The target is an SRPBCC family protein from an unclassified Sagittula, or possibly one domain of that protein, and the binder is a 74-residue minibinder.

Target sequence: MTLTIRKSVMLSASKDTVWDHLTRAELLGKWFNPARADLSEGQPYELYNAANDNTLCWGTVEKLSPKDHMRWSFTVSPLNGTMTTVTWDLETVPGGTQLSLVHSGLPEGAEDFAVVLGFDKGWHEFMGRLHEIDKMGLPTPCHELT

Starting binder sequence: SFFEMAEEIKKIIKEEFPDLYEKPKILRSRSKELRELLRREPYVPENEKDFEKFIERVAKKLRKIIEKYIKENQ

Predicted structure:
């Protein structure tokens, strides 16, 4: 049996803008960590610390349905090669977009329980930051920003 | 960072509660309470001094959770 982390946030931005913040390398960096390249289906990806160029998490974009759904395989150094799954889903709702994250395949062993605590805290904080940035108006690739 | 926090928490459990560290079922049963504890804490600080204070605060609460568990299972 494996652990699952579930997070959801309501954003005022459109699915197009939210999608850009999940897939465009620099826009991921505004709330999470920048990617080394824009994310595309079937390709490996790496998110990194811009201050020191260290890779923080990596995997493959296993499925990408534009503006609706994306699935990553996902790992970090503390998982010692264990791959997990991160699924993103976007739904248009009154007032904007509901963004949902499901992080599954998390190990339940003694060596990994602390890293799961780190993932839970980390997702809580990153999605909270995205929500705070959204309150100020998420930038769009084709439109003004404040 | 989150993984520095995770490593510090792991060190505390391995060093102070080694019997519990070797019993993964018990760790799993406490995992929900530990995650709720961390969600209620401020964001993990980036500077070293505030990070150390954050870890000390978390460690104190973690010890209370584990000590309560041990007492209830005597």
């Amino acid at each position: 049996m494996t652990l699952t982390i579930r997070k959801s946030v309501m954003l005022s931005a459109s699915k197009d803008t939210v999608w850009d913040h999940l897939t465009r390398a620099e826009l991921l960096g505004k709330w999470f960590n920048p990617a080394r390249a824009d994310l595309s289906e079937g390709q490996p990806y790496e998110l990194y610390n811009a201050a020191n160029d260290n890779t923080l998490c990596w995997g493959t974009v296993e499925k990408l349905s534009p503006k609706d759904h994306m699935r990553w395989s996902f790992t970090v150094s503390p998982l010692n090669g264990t791959m997990t799954t991160v699924t993103w889903d976007l739904e248009t709702v009154p007032g904007g977009t509901q963004l949902s994250l499901v992080h599954s395949g998390l190990p339940e062993g003694a060596e990994d329980f602390a890293v799961v605590l780190g993932f839970d805290k980390g997702w809580h904080e990153f999605m909270g930051r995205l929500h705070e940035i959204d309150k100020m108006g998420l930038p769009t690739p084709c439109h003004e920003l404040t | 960072s989150f993984f520095e926090m995770a490593e510090e928490i792991k060190k505390i459990i391995k060093e102070e509660f080694p019997d519990l560290y070797e019993k993964p079922k018990i760790l799993r049963s406490r995992s929900k309470e530990l995650r709720e504890l961390l969600r209620r804490e401020p964001y993990v600080p980036e500077n070293e001094k505030d990070f150390e204070k954050f870890i000390e605060r978390v460690a104190k609460k973690l010890r209370k959770i584990i000590e309560k568990y041990i007492k209830e299972n005597q």

The site is a largely helical stretch of the target, from Ala110 to Phe126, with nearby Val76, Pro78 and Glu108. Its nonpolar surface includes Phe113, Ala114 and Leu117, followed by the charged Asp120, Lys121 and Glu125. The binder meets it mainly through helices 1 and 3 and the loop after helix 3.

All structures and binding outcomes here come from computational prediction, not measurement. Each mutant is built from and compared with the baseline, the best binder up to that point.

## Mutant 1: Arg35Met

Binder Arg35, in helix 3, lies against target Leu117 and Asp120. Calculations indicate that Arg35Met disfavors complex formation, and the starting design remains the baseline. The mutant has no reliable pose. Methionine keeps a long side chain but lacks the positive charge, which probably suits the neighboring aspartate.

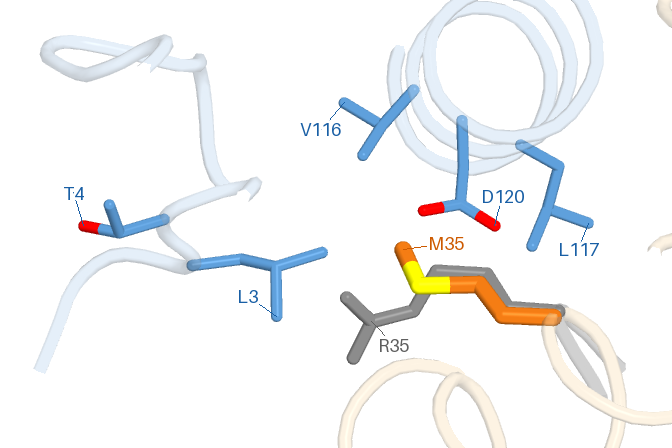
Arg35Met near target Val116, Leu117 and Asp120, with the old side chain in gray, the new one in orange and target residues in blue. The close-ups each come from a single predicted structure, whose polar contacts are dashed; the text counts only contacts that most of the models share.

## Mutant 2: Glu41Leu

Glu41, in the binder loop after helix 3, makes a backbone hydrogen bond to target Lys121. The model predicts essentially unaltered binding for Glu41Leu, and the baseline stands. Leucine keeps the same bond, suggesting that the main chain matters more here than the side chain.

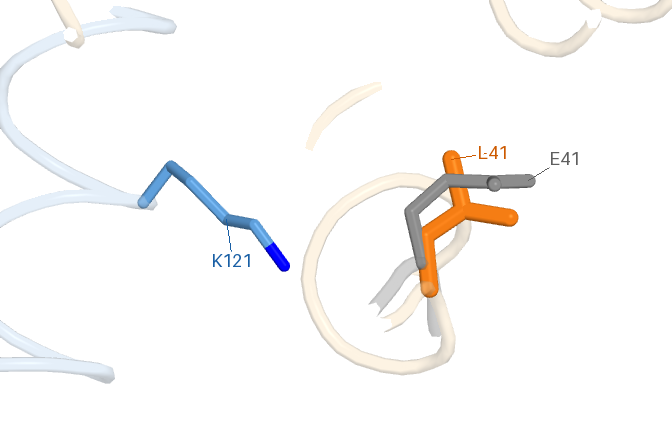
Glu41Leu beside target Lys121.

## Mutant 3: Lys10Pro, Ser31Leu and Arg35Lys

Binder Lys10, in helix 1, grazes target Glu111 and Ala114. In helix 3, Ser31 grazes target Leu117, while Arg35 rests on Leu117 and Asp120. The combination appears highly detrimental to predicted binding and is discarded. No dependable pose emerges. Proline may disrupt helix 1 and leucine may crowd the interface, but their effects cannot be separated from that of the lysine.

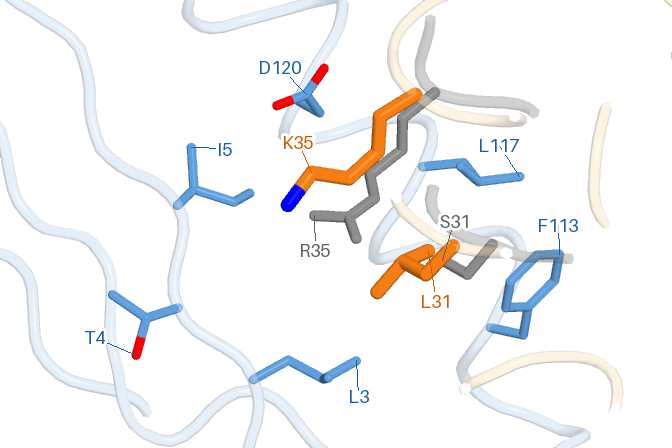
Arg35Lys and Ser31Leu near target Leu3, Phe113, Leu117 and Asp120.

## Mutant 4: Val44Lys

Binder loop residue Val44 contacts target Lys121 and forms a backbone hydrogen bond to Glu125. Val44Lys is expected to weaken binding and is not kept. The model cannot place this mutant with confidence. A positive charge beside target Lys121 is plausibly a poor replacement for a compact nonpolar group.

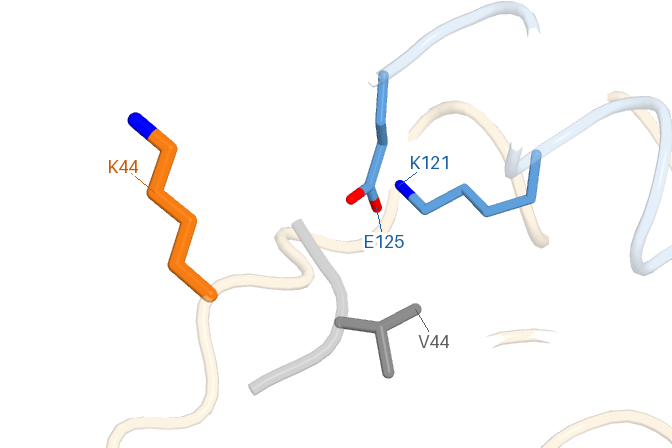
Val44Lys overlaid on the baseline pose, with target Lys121 and Glu125.

## Mutant 5: Ser31Ala

Ser31, in binder helix 3, makes only marginal contact with target Leu117. Calculations indicate that Ser31Ala favors complex formation, and it becomes the baseline. Alanine lightly touches target Phe113, and binder Lys10 and Tyr21 now also pack against that ring. A small, helix-favoring residue without a hydroxyl probably lets the binder settle around this nonpolar patch.

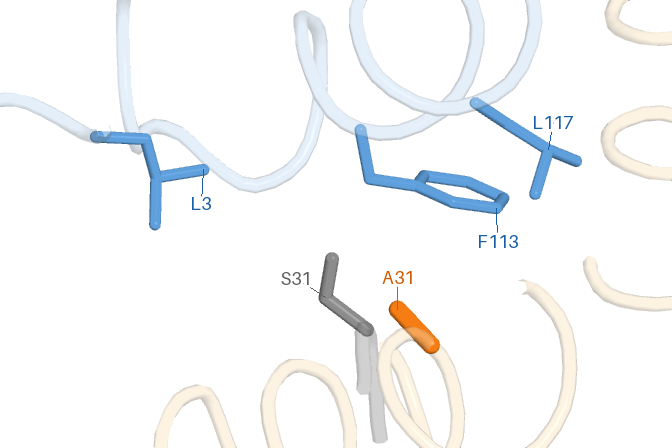
Ser31Ala near target Leu3, Phe113 and Leu117.

## Mutant 6: Pro42Thr

Pro42, in the binder loop, makes a backbone hydrogen bond to target Lys121. The model predicts severely impaired binding for Pro42Thr, which is dropped. The pose becomes uncertain. Threonine has the backbone atoms for the same bond, so the likelier loss is the rigidity with which proline positions the loop.

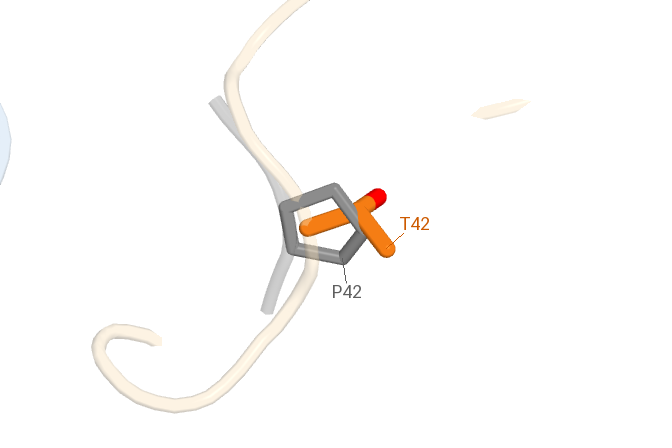
Pro42Thr overlaid on the baseline pose, with no target residue close enough to be drawn.

## Mutant 7: Tyr21Trp and Leu34Ile

Tyr21, in binder helix 2, rests on target Ala110 and Phe113, and Leu34, in helix 3, on target Leu117. The pair appears beneficial to predicted binding, and both substitutions enter the baseline. Trp21 keeps the same partners, Ile34 reaches Phe113 as well as Leu117, and binder Glu7 gains contact with target Ala114. The broader ring and reshaped aliphatic group may cover Phe113 better, although neither can be credited alone.

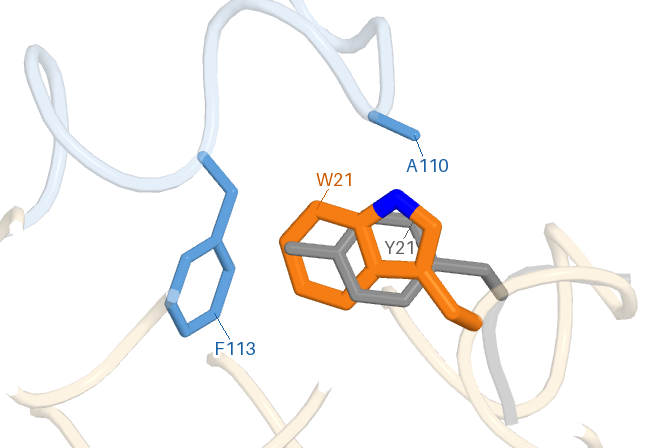
Tyr21Trp against target Ala110 and Phe113.

## Mutant 8: Ala6Gly

Ala6, in binder helix 1, sits against target Ala114 and Leu117. Ala6Gly is expected to strengthen binding and is carried forward. Glycine only brushes those residues, while binder Met5 gains contact with Leu117 and binder Arg28 loses its salt bridge to target Glu108. Glycine usually destabilizes helices, but removing the methyl group may let this helix lie closer to the target.

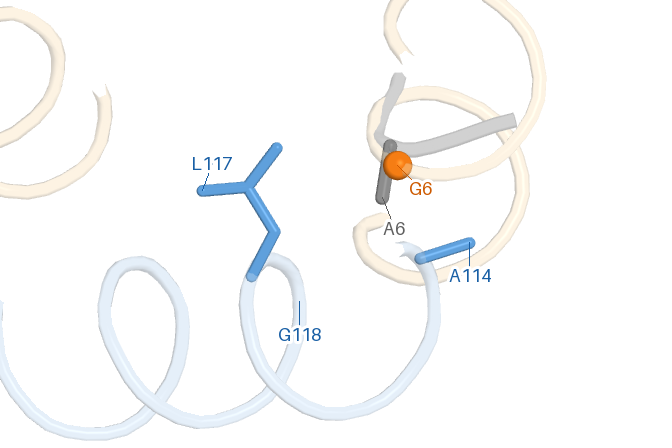
Ala6Gly facing target Ala114, Leu117 and Gly118.

## Mutant 9: Phe3Tyr, Leu27Ser and Leu38Tyr

Phe3, in binder helix 1, nestles among target Val76, Pro78, Val115, Gly118 and Phe119. In helix 3, Leu27 contacts target Ala110, and Leu38 contacts target Leu117 and makes a backbone hydrogen bond to Lys121. Calculations indicate that these substitutions strongly disfavor complex formation, and none is kept. No credible pose results. Each brings a hydroxyl to a nonpolar contact, a possible cost, but their individual effects are unknown.

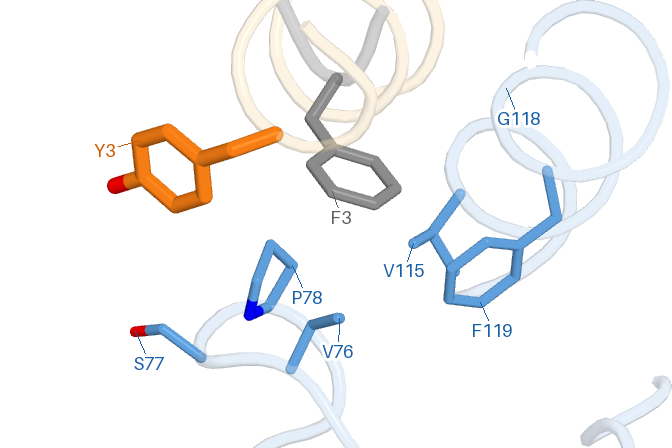
Phe3Tyr among target Val76, Pro78, Val115, Gly118 and Phe119.

## Mutant 10: Met5Leu, Leu38Glu and Glu41Ser

Met5, in binder helix 1, lies on target Leu117 and Lys121. Binder Leu38 also touches Leu117, and both it and Glu41 form backbone hydrogen bonds to Lys121. The model predicts greatly impaired binding for this set, so the baseline stands. The binder has no well-defined placement. Since position 41 tolerated leucine, suspicion falls more on the charge introduced beside Leu117 or the branching at position 5, though neither is isolated.

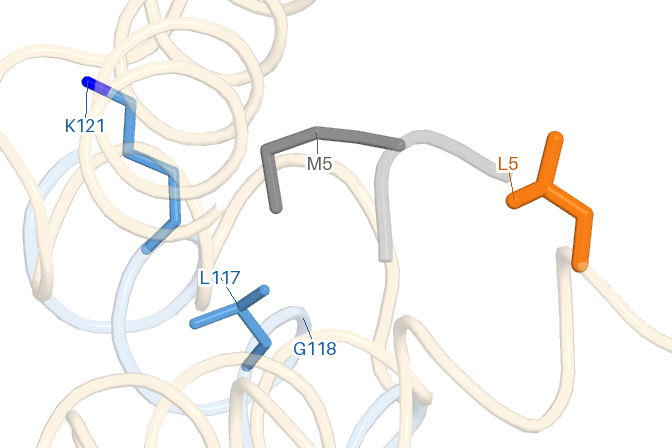
Met5Leu overlaid on the baseline pose, with target Leu117, Gly118 and Lys121.

## Mutant 11: Ala31Arg

Binder Ala31 now packs against target Phe113. Ala31Arg appears detrimental to predicted binding and is not retained. Arginine reaches target Leu3, Glu108 and Phe113 and hydrogen bonds to the Glu108 backbone, but binder Ile9 and Lys10 lose contact with Phe113. The long side chain probably disturbs the packing around that ring, at a cost its new contacts do not repay.

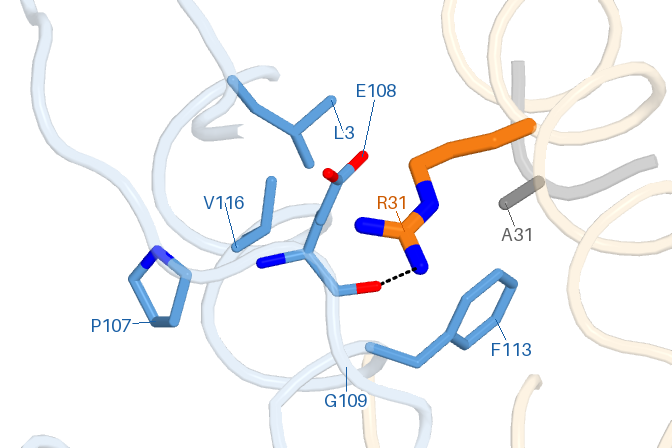
Ala31Arg near target Leu3, Glu108, Phe113 and Val116.

## Mutant 12: Arg35Met

This substitution recurs on the current baseline, where binder Arg35 still meets target Leu117 and Asp120. Arg35Met is again expected to weaken binding and is set aside. This time a pose is available: methionine touches target Val116, Leu117 and Asp120, while binder Ile9 and Lys10 come away from Phe113. Added nonpolar contact seems not to replace a positive group near Asp120.

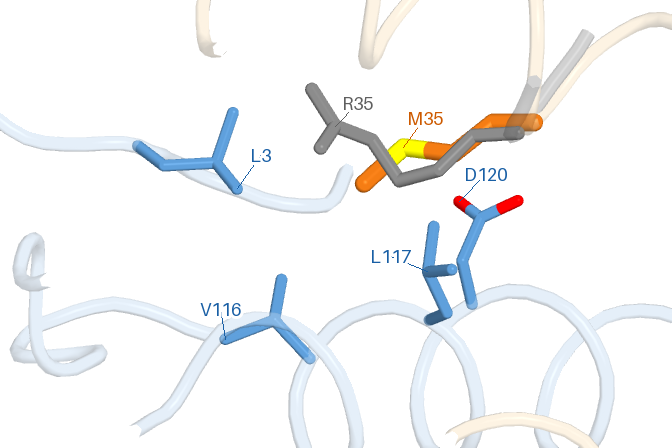
Arg35Met near target Leu3, Val116, Leu117 and Asp120.

## Mutant 13: Arg28Tyr

Arg28, in binder helix 3, only skims target Glu108 in this baseline. Calculations indicate that Arg28Tyr strongly disfavors complex formation, and arginine stays. Tyrosine contacts target Leu3, Glu108, Gly109 and Phe113 and hydrogen bonds to the Gly109 backbone, yet binder Ile9 and Lys10 again lose Phe113. The ring may displace better packing, and it also removes a charge complementary to Glu108.

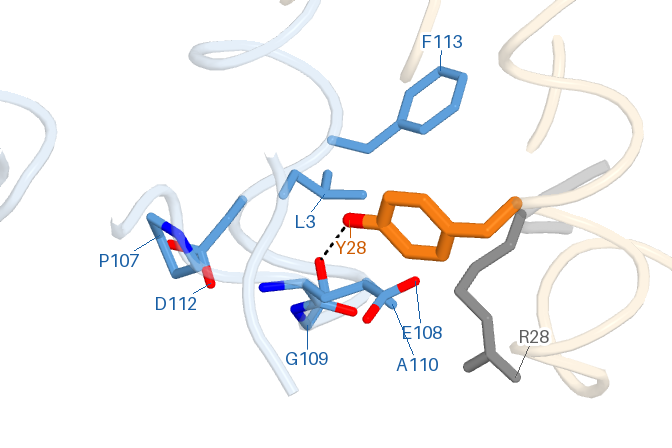
Arg28Tyr near target Leu3, Glu108, Gly109 and Phe113.

## Mutant 14: Ile13Gln, Arg35Gln and Val44Pro

Ile13, in binder helix 1, contacts target Phe113, and binder Arg35 meets Leu117 and Asp120. Binder Val44 touches target Lys121 and makes a backbone hydrogen bond to Glu125. The model predicts much poorer binding for the combination, which is discarded. No trustworthy pose is found. The glutamines remove a nonpolar contact and a charge, and proline cannot donate a backbone hydrogen bond, so any of them could contribute.

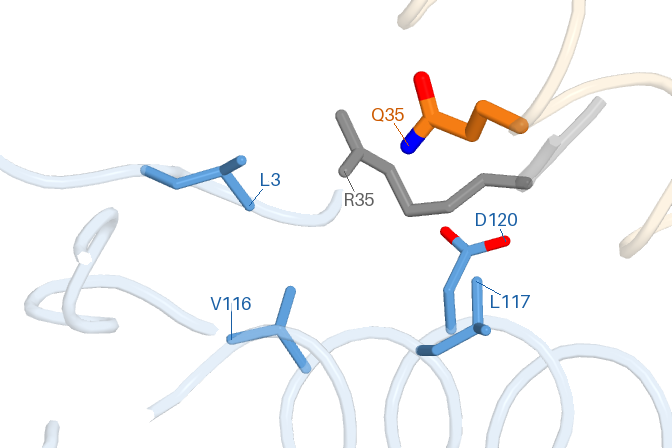
Arg35Gln overlaid on the baseline pose, with target Val116, Leu117 and Asp120.

## Mutant 15: Phe2Ser, Glu7Lys and Ile9Leu

In binder helix 1, Phe2 covers target Gly118, Lys121, Gly122, Glu125 and Phe126. Glu7 touches target Ala114, and Ile9 touches target Phe113 and Leu117. The set appears very damaging to predicted binding and is not adopted.

The pose shifts. Ser2 contacts Lys121 and hydrogen bonds to Glu125, Lys7 meets target Pro78, and Leu9 only grazes Ala114. Binder Phe3 leaves target Val76, Pro78 and Val115 for Phe32, Phe74 and Gly122. Losing the Phe2 ring plausibly unseats the helix, although the other substitutions may share responsibility.

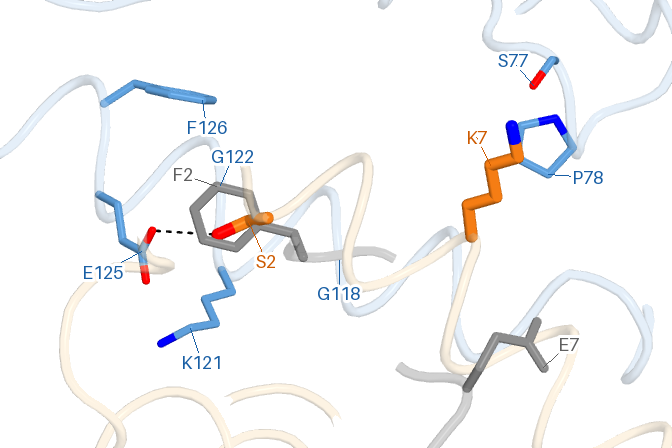
Phe2Ser and Glu7Lys near target Pro78, Gly118, Lys121, Glu125 and Phe126.

## Mutant 16: Ile34Phe

Ile34, in binder helix 3, rests on target Leu117. Ile34Phe is expected to leave binding about the same, and isoleucine is retained. Phenylalanine contacts target Phe113 instead, while binder Ile13 loses its contact with that residue. This looks like an even exchange of nonpolar packing.

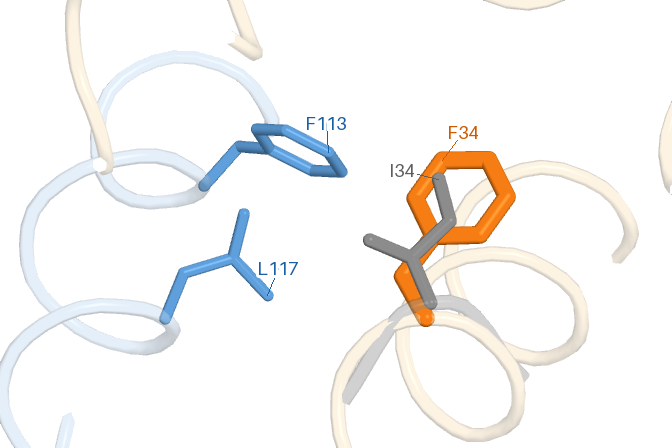
Ile34Phe beside target Phe113 and Leu117.

## Mutant 17: Ile34Ala

Here the same binder isoleucine, lying on target Leu117, is shortened to alanine. Calculations indicate that Ile34Ala strongly disfavors complex formation, and the baseline is unchanged. Alanine scarcely reaches Leu117, binder Ile9 loses target Phe113, and binder Tyr43 loses a hydrogen bond to target Glu132. Since leucine, isoleucine and phenylalanine are all accommodated, the position seems to need nonpolar bulk more than a particular shape.

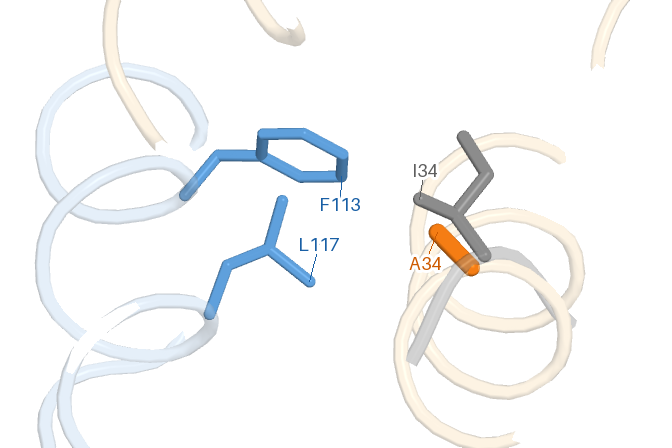
Ile34Ala beside target Phe113 and Leu117.

## Mutant 18: Leu38Val, Tyr43Pro and Phe54Tyr

Binder Leu38 contacts target Leu117 and makes a backbone hydrogen bond to Lys121. Tyr43, in the binder loop, rests on target Glu125 and hydrogen bonds to Glu132, while Phe54, in helix 4, has no steady target contact. The model predicts improved binding, and all three substitutions join the baseline.

Val38 keeps the leucine's interactions and adds packing on Lys121. Pro43 lightly touches Lys121 and Glu125, and Tyr54 lightly touches Lys121. Binder Arg28 regains its salt bridge to target Glu108, Ile34 reaches target Phe113, and Arg35 reaches target Val116. A smaller residue at 38 and a stiffer loop may seat helix 3 better, but the gain belongs to the set.

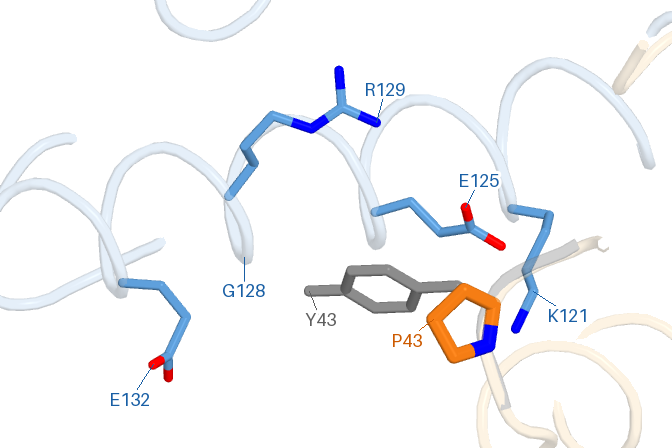
Tyr43Pro near target Lys121, Glu125, Arg129 and Glu132.

## Mutant 19: Phe2Ile, Leu27Ile and Arg35Gln

Binder Phe2 covers the target patch between Gly118 and Phe126, Leu27 touches target Ala110, and Arg35 lies on target Val116, Leu117 and Asp120. The combination appears highly detrimental to predicted binding and is not kept.

Ile2 loses Gly118, Ile27 adds target Phe113, and Gln35 retains only Asp120. Binder Phe3 again leaves target Val76, Pro78 and Val115, this time for Asn33, Leu56 and Phe126. Its displacement in both mutants lacking Phe2 suggests that the adjacent rings work together, though losing Arg35 probably contributes to the outcome too.

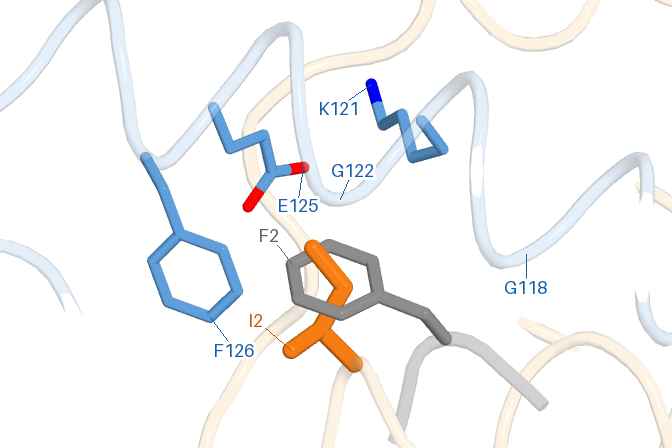
Phe2Ile against target Gly118, Lys121, Gly122, Glu125 and Phe126.

## Final design and target preferences

The best design is mutant 18, carrying Ala6Gly, Tyr21Trp, Ser31Ala, Leu34Ile, Leu38Val, Tyr43Pro and Phe54Tyr. It is predicted to bind far better than the starting design, with a confidently modelled interface.

Final binder sequence: SFFEMGEEIKKIIKEEFPDLWEKPKILRSRAKEIRELVRREPPVPENEKDFEKYIERVAKKLRKIIEKYIKENQ

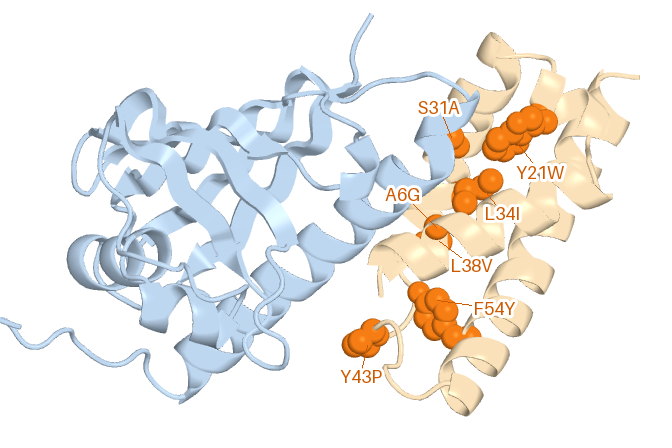
The final complex, with the target in pale blue, the binder in pale orange and side chains that differ from the start as orange spheres.

The predictions favor close nonpolar packing around target Phe113 and Leu117, supplied by binder Met5, Ile9, Ile13, Trp21, Ile34 and Val38. Position 34 needs a sizable hydrophobic side chain, whereas glycine at 6 and alanine at 31 appear to leave room for close approach. Binder Phe2 covers the surface at target Gly118 and Gly122, and Phe3 sits among target Val76, Pro78 and Phe119. Keeping both rings is favored, although each was changed only alongside other residues.

At the polar edges, the modelled interface pairs binder Arg28 with target Glu108 and places binder Arg35 and Arg39 by target Asp120. The binder loop holds target Lys121 and Glu125 through backbone hydrogen bonds, with Pro42 and Val44 preferred and position 41 more tolerant.

The predictions argue against shrinking position 34, removing the charge at 35, replacing Pro42 or placing lysine at 44. They also disfavor tyrosine at 28 and arginine at 31, which make new contacts while helix 1 loses packing on target Phe113.